Side-chain preferences of a minibinder against an AsnC-family regulator

A surface that sets charged groups beside nonpolar ones asks a binder to cover hydrocarbon without stranding a charge. The site studied here, on an AsnC-family transcriptional regulator from Jiangella, combined an aspartate-rich helix with strands and loops bearing arginines and hydrophobic side chains. All structures and binding outcomes were computed, and none was tested by experiment.

The target sequence, possibly one domain of the protein, was: MRRELDAVDRVILGQLLRIGRSPLHILARRAGLSVSAMSVRVRRLEEAGVIAGFRAQLDLDAVGRPLQAVVRVGLAPETERPIFEKWLSGRSAVTAAWQLAGDADYVVHLACRDVADLDDELRELTEHGGAERTPTSMVLHAVPDLGEHLTD

The starting binder, a three-helix design of 72 residues and the first lead, was: MSERDERRFQRILRLSERMQRRALDRGAERGHPPEETFERAIRVYENMELGDLTPGQRRELRRMLRRIARER

The two are predicted to dock like this:
Amino acid sequence: MRRELDAVDRVILGQLLRIGRSPLHILARRAGLSVSAMSVRVRRLEEAGVIAGFRAQLDLDAVGRPLQAVVRVGLAPETERPIFEKWLSGRSAVTAAWQLAGDADYVVHLACRDVADLDDELRELTEHGGAERTPTSMVLHAVPDLGEHLTD
Amino acid sequence: MSERDERRFQRILRLSERMQRRALDRGAERGHPPEETFERAIRVYENMELGDLTPGQRRELRRMLRRIARER
């Protein structure tokens, strides 16, 4: 059973959702705690799984992958889902994927270098990934700064 | 066609142009002829969910992709 977040937890999490590289002394000052108490708090939030981790957020244009696409994947009947998921984890262009309860089996987000790269990834999905359908939508732009209010 | 639909099509067209130029540059570095890059782009876009584009808009998109490939 997980304990509810208190007001101090929400200050910490709100700051981290906005600025993930916030130093402990800044977090402590904003929350009204000592640095040592803040360290314990953040560790407890991590150990409880409230903070699932820290990762860099990359500018896709800057890393040479400006072409984003969303693929609604329909798996062939013989394709086993854990095998497909493991195959996805090896693809450099796959940034996110979700198993769905709807018409598609998965939605997969790709960050590709160009249209030739996207062509390659779609063929890989059908030829080696076990997909039989891959309806694809081009991403015209990503909506920024989402999720910052989760602990409000 | 509404102004909103035309703005959306122009956004698709501009993004597609940028991606085609990028694909042509990368293909040239790898020794690929521009026509191959054009044909792969057409394969991708024709199978993509752009179903609310009119046949005329699809022809305009194809024409732009071909024009850029021919400039190389």

Replacements R22E and R26Q, in the binder's first helix, decreased predicted affinity. Binder Arg22 had hydrogen-bonded to the backbone of target Gly64 and Arg113, while Arg26 paired with target Asp114 despite lying near the like-charged Arg113. The variant could not be placed reliably, so the cause is an inference: glutamate cannot donate those hydrogen bonds, and glutamine cannot form a salt bridge.

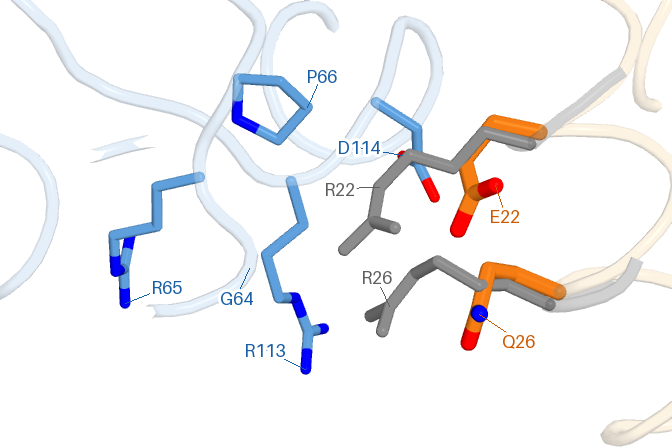
R22E and R26Q near target Gly64, Pro66, Arg113 and Asp114, with old side chains gray, new ones orange and target residues blue. These views use one predicted model apiece and draw its polar contacts as dashes; some don't hold up in repeat predictions, and the text doesn't count them.

The R22I and R40Y variant had a looser predicted grip than the current lead, and its position on the target was uncertain. Isoleucine, like glutamate, lacked the donors of binder Arg22. In the second helix, tyrosine removed the charge with which Arg40 had bridged target Asp119 and Asp120. Either loss could have been responsible.

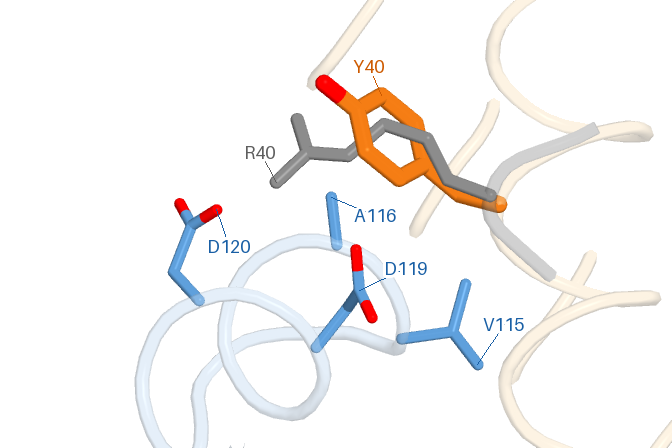
R40Y beside target Ala116, Asp119 and Asp120.

In the presence of Y45F and E49I, modelled binding was greatly diminished. Binder Tyr45 had rested against target Val115 and Met138. Glu49, in the loop after the second helix, had formed a salt bridge with target Arg72 and hydrogen bonds with Ser137 and the Thr136 backbone. No dependable complex emerged; losing the carboxylate seemed the larger chemical change, but the missing tyrosine hydroxyl could not be excluded.

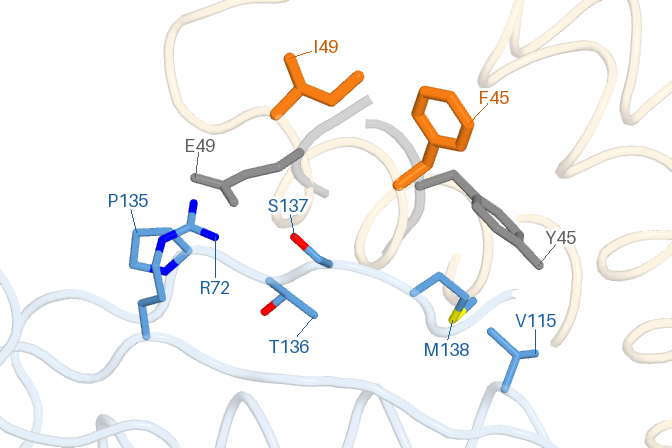
Y45F and E49I with target Arg72, Val115 and Pro135 to Met138.

With R40A and R43L installed, the design was predicted to be an inferior binder. Both arginines had formed salt bridges with target Asp119, and Arg40 also reached Asp120 and the Ala116 backbone. Nonpolar replacements presumably left this acidic helix without partners, although the binding mode was too uncertain to confirm it.

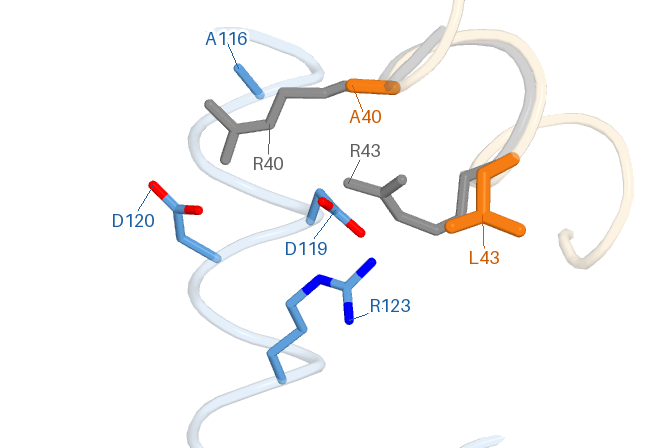
R40A and R43L opposite target Ala116, Asp119, Asp120 and Arg123.

Replacements L15I and R62L increased predicted affinity, and both entered the lead. Binder Ile15 covered target Met138 and Leu140 as leucine had, while position 62, in the third helix, lay off the interface. Binder Arg22 stopped pressing against target Gly64. These contacts did not explain the gain.

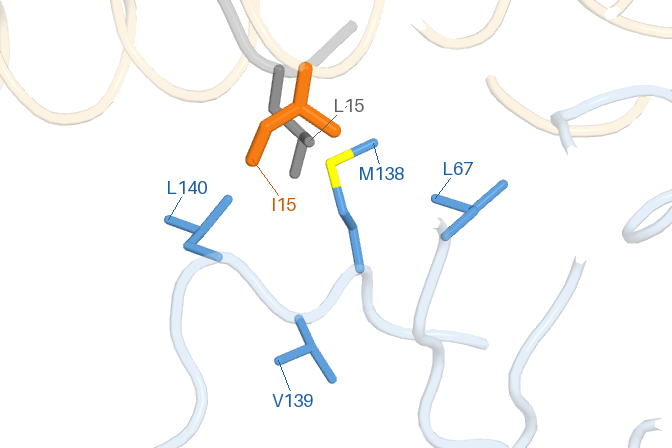
L15I beside target Leu67, Met138 and Leu140.

The R8E and E49S variant was expected to hold the target more loosely than the current lead. Binder residue 8 still touched target Leu140. Ser49 kept the backbone hydrogen bond to target Thr136 but lost the links to Arg72, Pro135 and Ser137. Together with the earlier isoleucine, this suggested a need for glutamate's reach and charge, though neither replacement was tested alone.

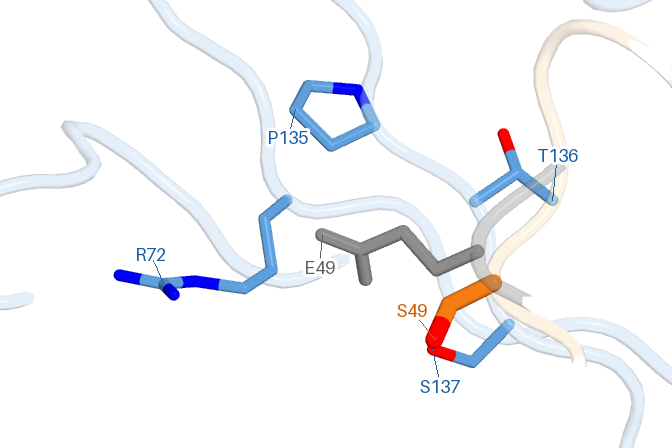
E49S with target Arg72, Pro135, Thr136 and Ser137.

With V44R and M48Y, predicted binding fell sharply. Binder Val44 had nestled against target Val115, Leu118 and Asp119, and Met48 lay along Thr136 and Met138. The model found no trustworthy arrangement. A long, charged arginine probably suited this largely nonpolar patch poorly, and a rigid ring may have fitted less well than flexible methionine.

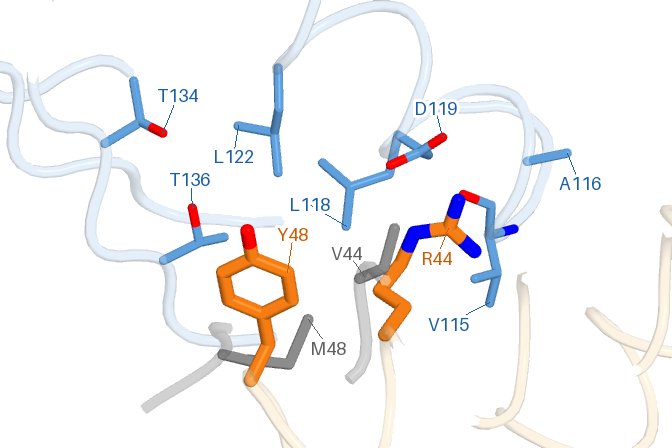
V44R and M48Y near target Val115, Leu118, Asp119 and Thr136.

Installing E29R and N47Q gave a binder predicted to be superior, and it became the current lead. Neither binder Asn47 nor either residue at position 29 engaged the target consistently. Gln47, one methylene longer, hydrogen-bonded to target Thr134, and its backbone bonded to that of Thr136. Elsewhere, binder Arg18 gained contact with target Pro66 and Met48 with Ser137, while Tyr45 left Val115. The new hydrogen bonds offered a plausible explanation, but a contribution from Arg29 remained possible.

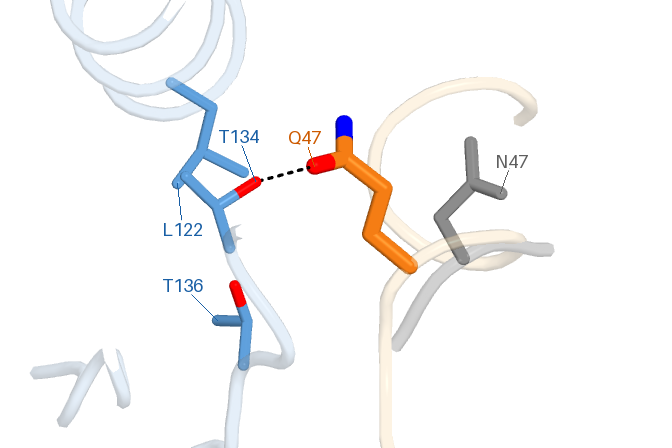
N47Q with target Leu122, Thr134 and Thr136.

Replacements R11A and A23S greatly decreased predicted affinity. Binder Arg11 had lain against target Leu140, which alanine scarcely reached. Ser23 stayed beside target Asp114 and added a hydrogen bond to the Val115 backbone, yet binder Arg18, Ala41 and Met48 lost contacts, and Arg40 approached the like-charged target Arg123. Reduced cover of Leu140 or a shift caused by the larger serine may have outweighed the added bond.

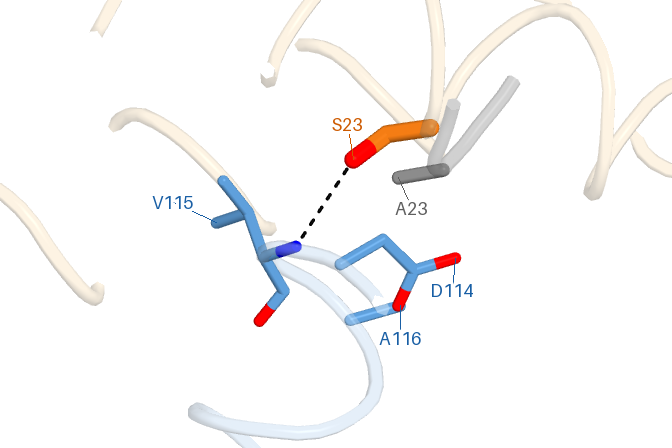
A23S beside target Asp114, Val115 and Ala116.

The Q20L and E46D variant had a tighter predicted grip, and both replacements were carried forward. Binder Leu20 only grazed target Val115, as glutamine had, and position 46 stayed clear of the target. The contacts left the improvement unexplained.

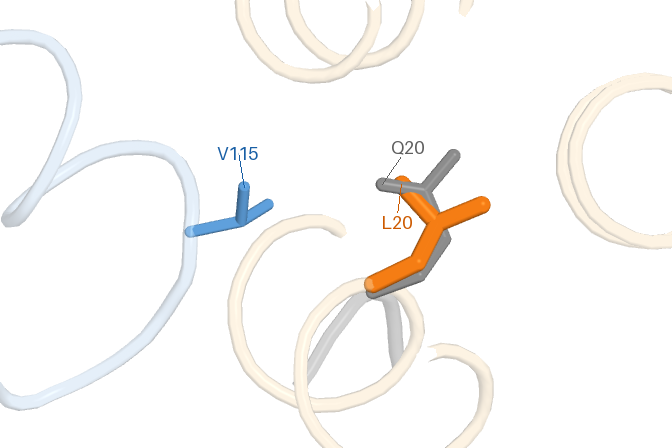
Q20L near target Val115.

In the presence of P33S and D52G, modelled binding appeared essentially unaffected, and the current lead was retained. Both positions lay in binder loops away from the interface, where added flexibility seemed to matter little.

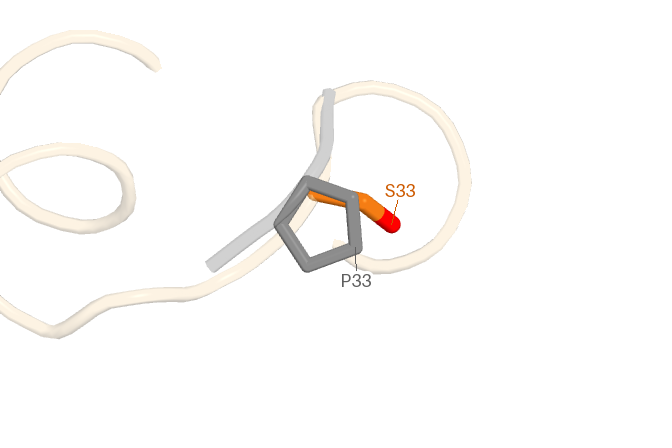
P33S, with no target residue close enough to draw.

With M1S and D52G installed, the binder was predicted to be roughly equivalent and was not adopted. Neither the binder's N-terminal residue nor position 52 held on to the target. Binder Arg8 lost its contact with target Leu140, suggesting that this contact was dispensable.

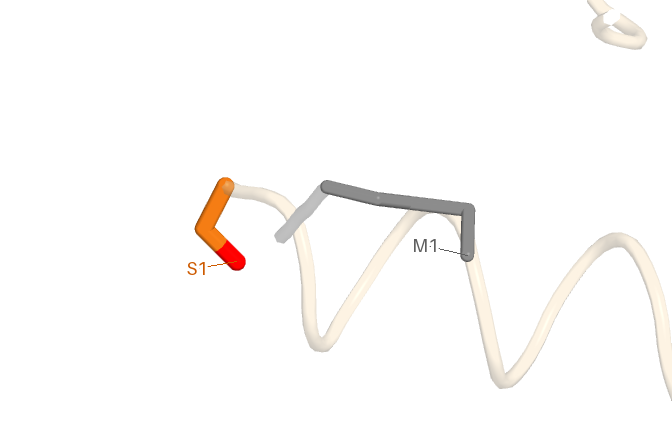
M1S, with the old binder laid onto the new pose and no target residue within drawing range.

Replacements F38Y and E39A about matched the current lead in predicted affinity and were set aside. Both were in the binder's second helix, but neither the added hydroxyl nor the removed carboxylate had a partner on the target.

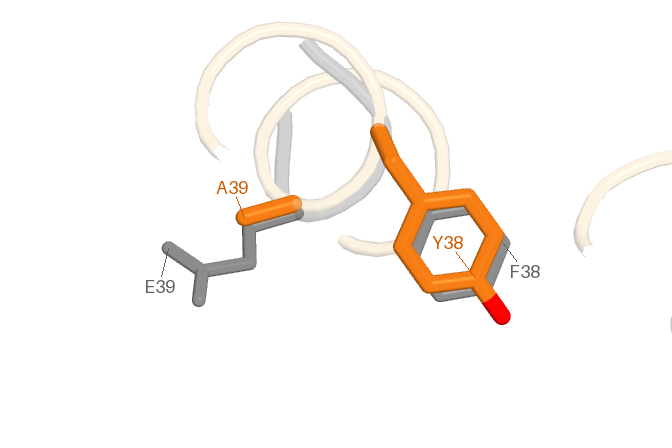
F38Y and E39A, with no target residue near enough to show.

The E39A and D52G variant's computed grip was scarcely tighter or looser, so the lead stood. It removed two binder carboxylates outside the interface, suggesting little sensitivity to charge at those positions.

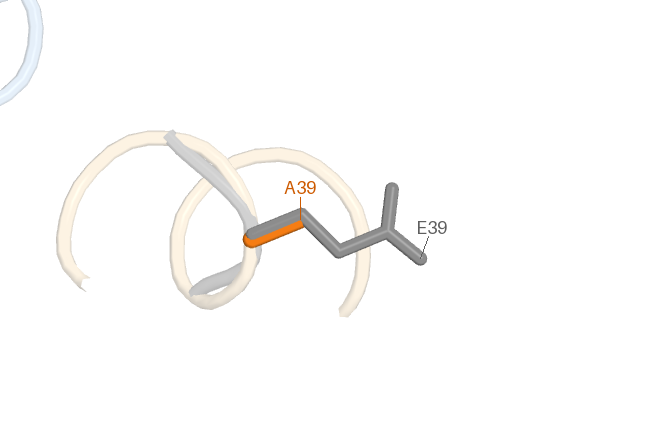
E39A, with no target residue in drawing range.

With M1S and D5S, predicted binding appeared much the same, and neither replacement was kept. These residues, at the binder's N-terminus and early in its first helix, made no lasting contact with the target before or after.

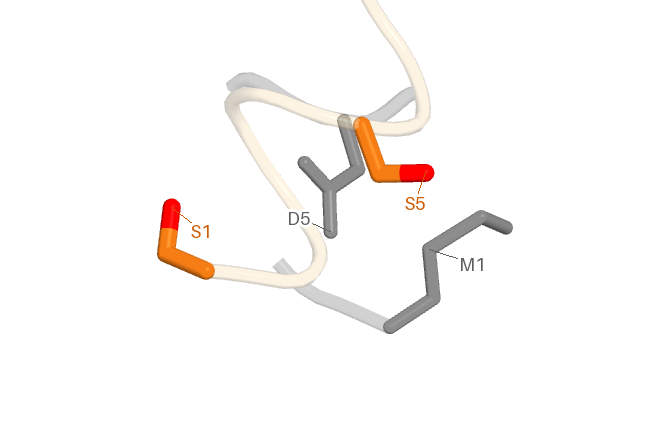
M1S and D5S, with the old binder laid onto the new pose and no target residue close enough to show.

Installing I15D and M19W produced a binder predicted to be far inferior. Binder Asp15 lost target Met138 and put a carboxylate against nonpolar Leu140. Trp19 met target Val115 and Met138 instead of Leu67, which methionine had touched. Binder residues 8, 11 and 12 all left Leu140, while residues 23, 26 and 30 gained contacts. The first helix thus seemed to have shifted, perhaps through misplaced charge, excess bulk or both.

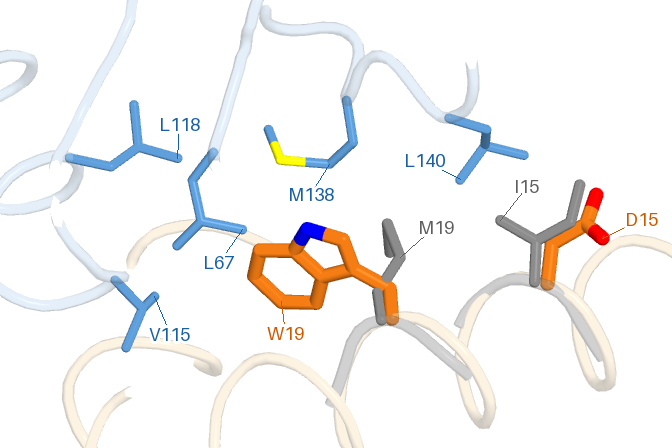
I15D and M19W near target Leu67, Val115, Met138 and Leu140, with the old binder laid onto the new pose.

Replacements I42M and R70E left predicted affinity close to that of the current lead, which was retained. Neither position, in the binder's second and third helices respectively, engaged the target, consistent with the tolerance of even a charge reversal.

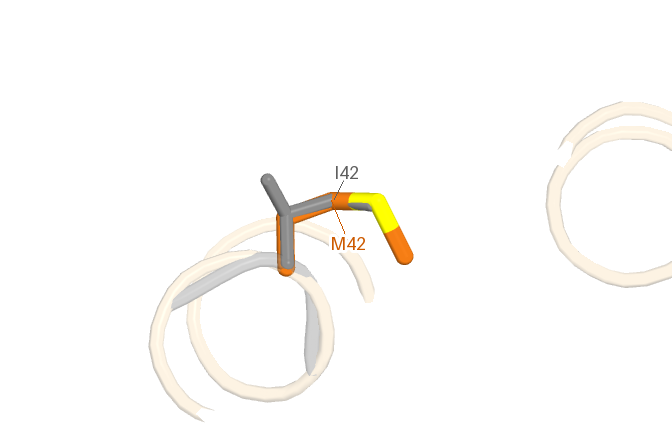
I42M, with no target residue near enough to draw.

The best design overall carried L15I, Q20L, E29R, E46D, N47Q and R62L. Its interface was modelled with confidence, and it was predicted to bind far better than the starting design.

Its sequence was: MSERDERRFQRILRISERMLRRALDRGARRGHPPEETFERAIRVYDQMELGDLTPGQRRELLRMLRRIARER

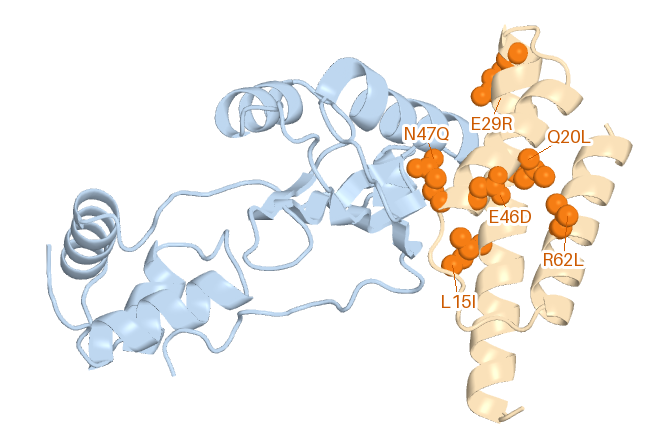
The final complex, with the target pale blue, the binder pale orange and the side chains that differ from the start as orange spheres.

Although replacements were always paired, the predictions taken together favored a nonpolar centre flanked by matched polar groups. On the binder's first helix, this meant Arg11, Ile12 and an aliphatic residue 15 covering target Leu140, with residue 15 also on Met138 and Met19 against Leu67. Further along the binder, a compact Val44 suited target Val115 and Leu118, and a flexible Met48 suited the strand from Thr136 to Met138.

Around this centre, the predictions favored binder arginines at 22 for the target's Gly64 and Arg113 backbone, at 26 for Asp114, and at 40 and 43 for the Asp119 and Asp120 patch. They also favored binder Gln47 for target Thr134 and Glu49 for Arg72 and Ser137. They argued against removing these charges, shortening binder residue 11, placing charge at 15 or 44, or putting aromatic bulk at 19 or 48.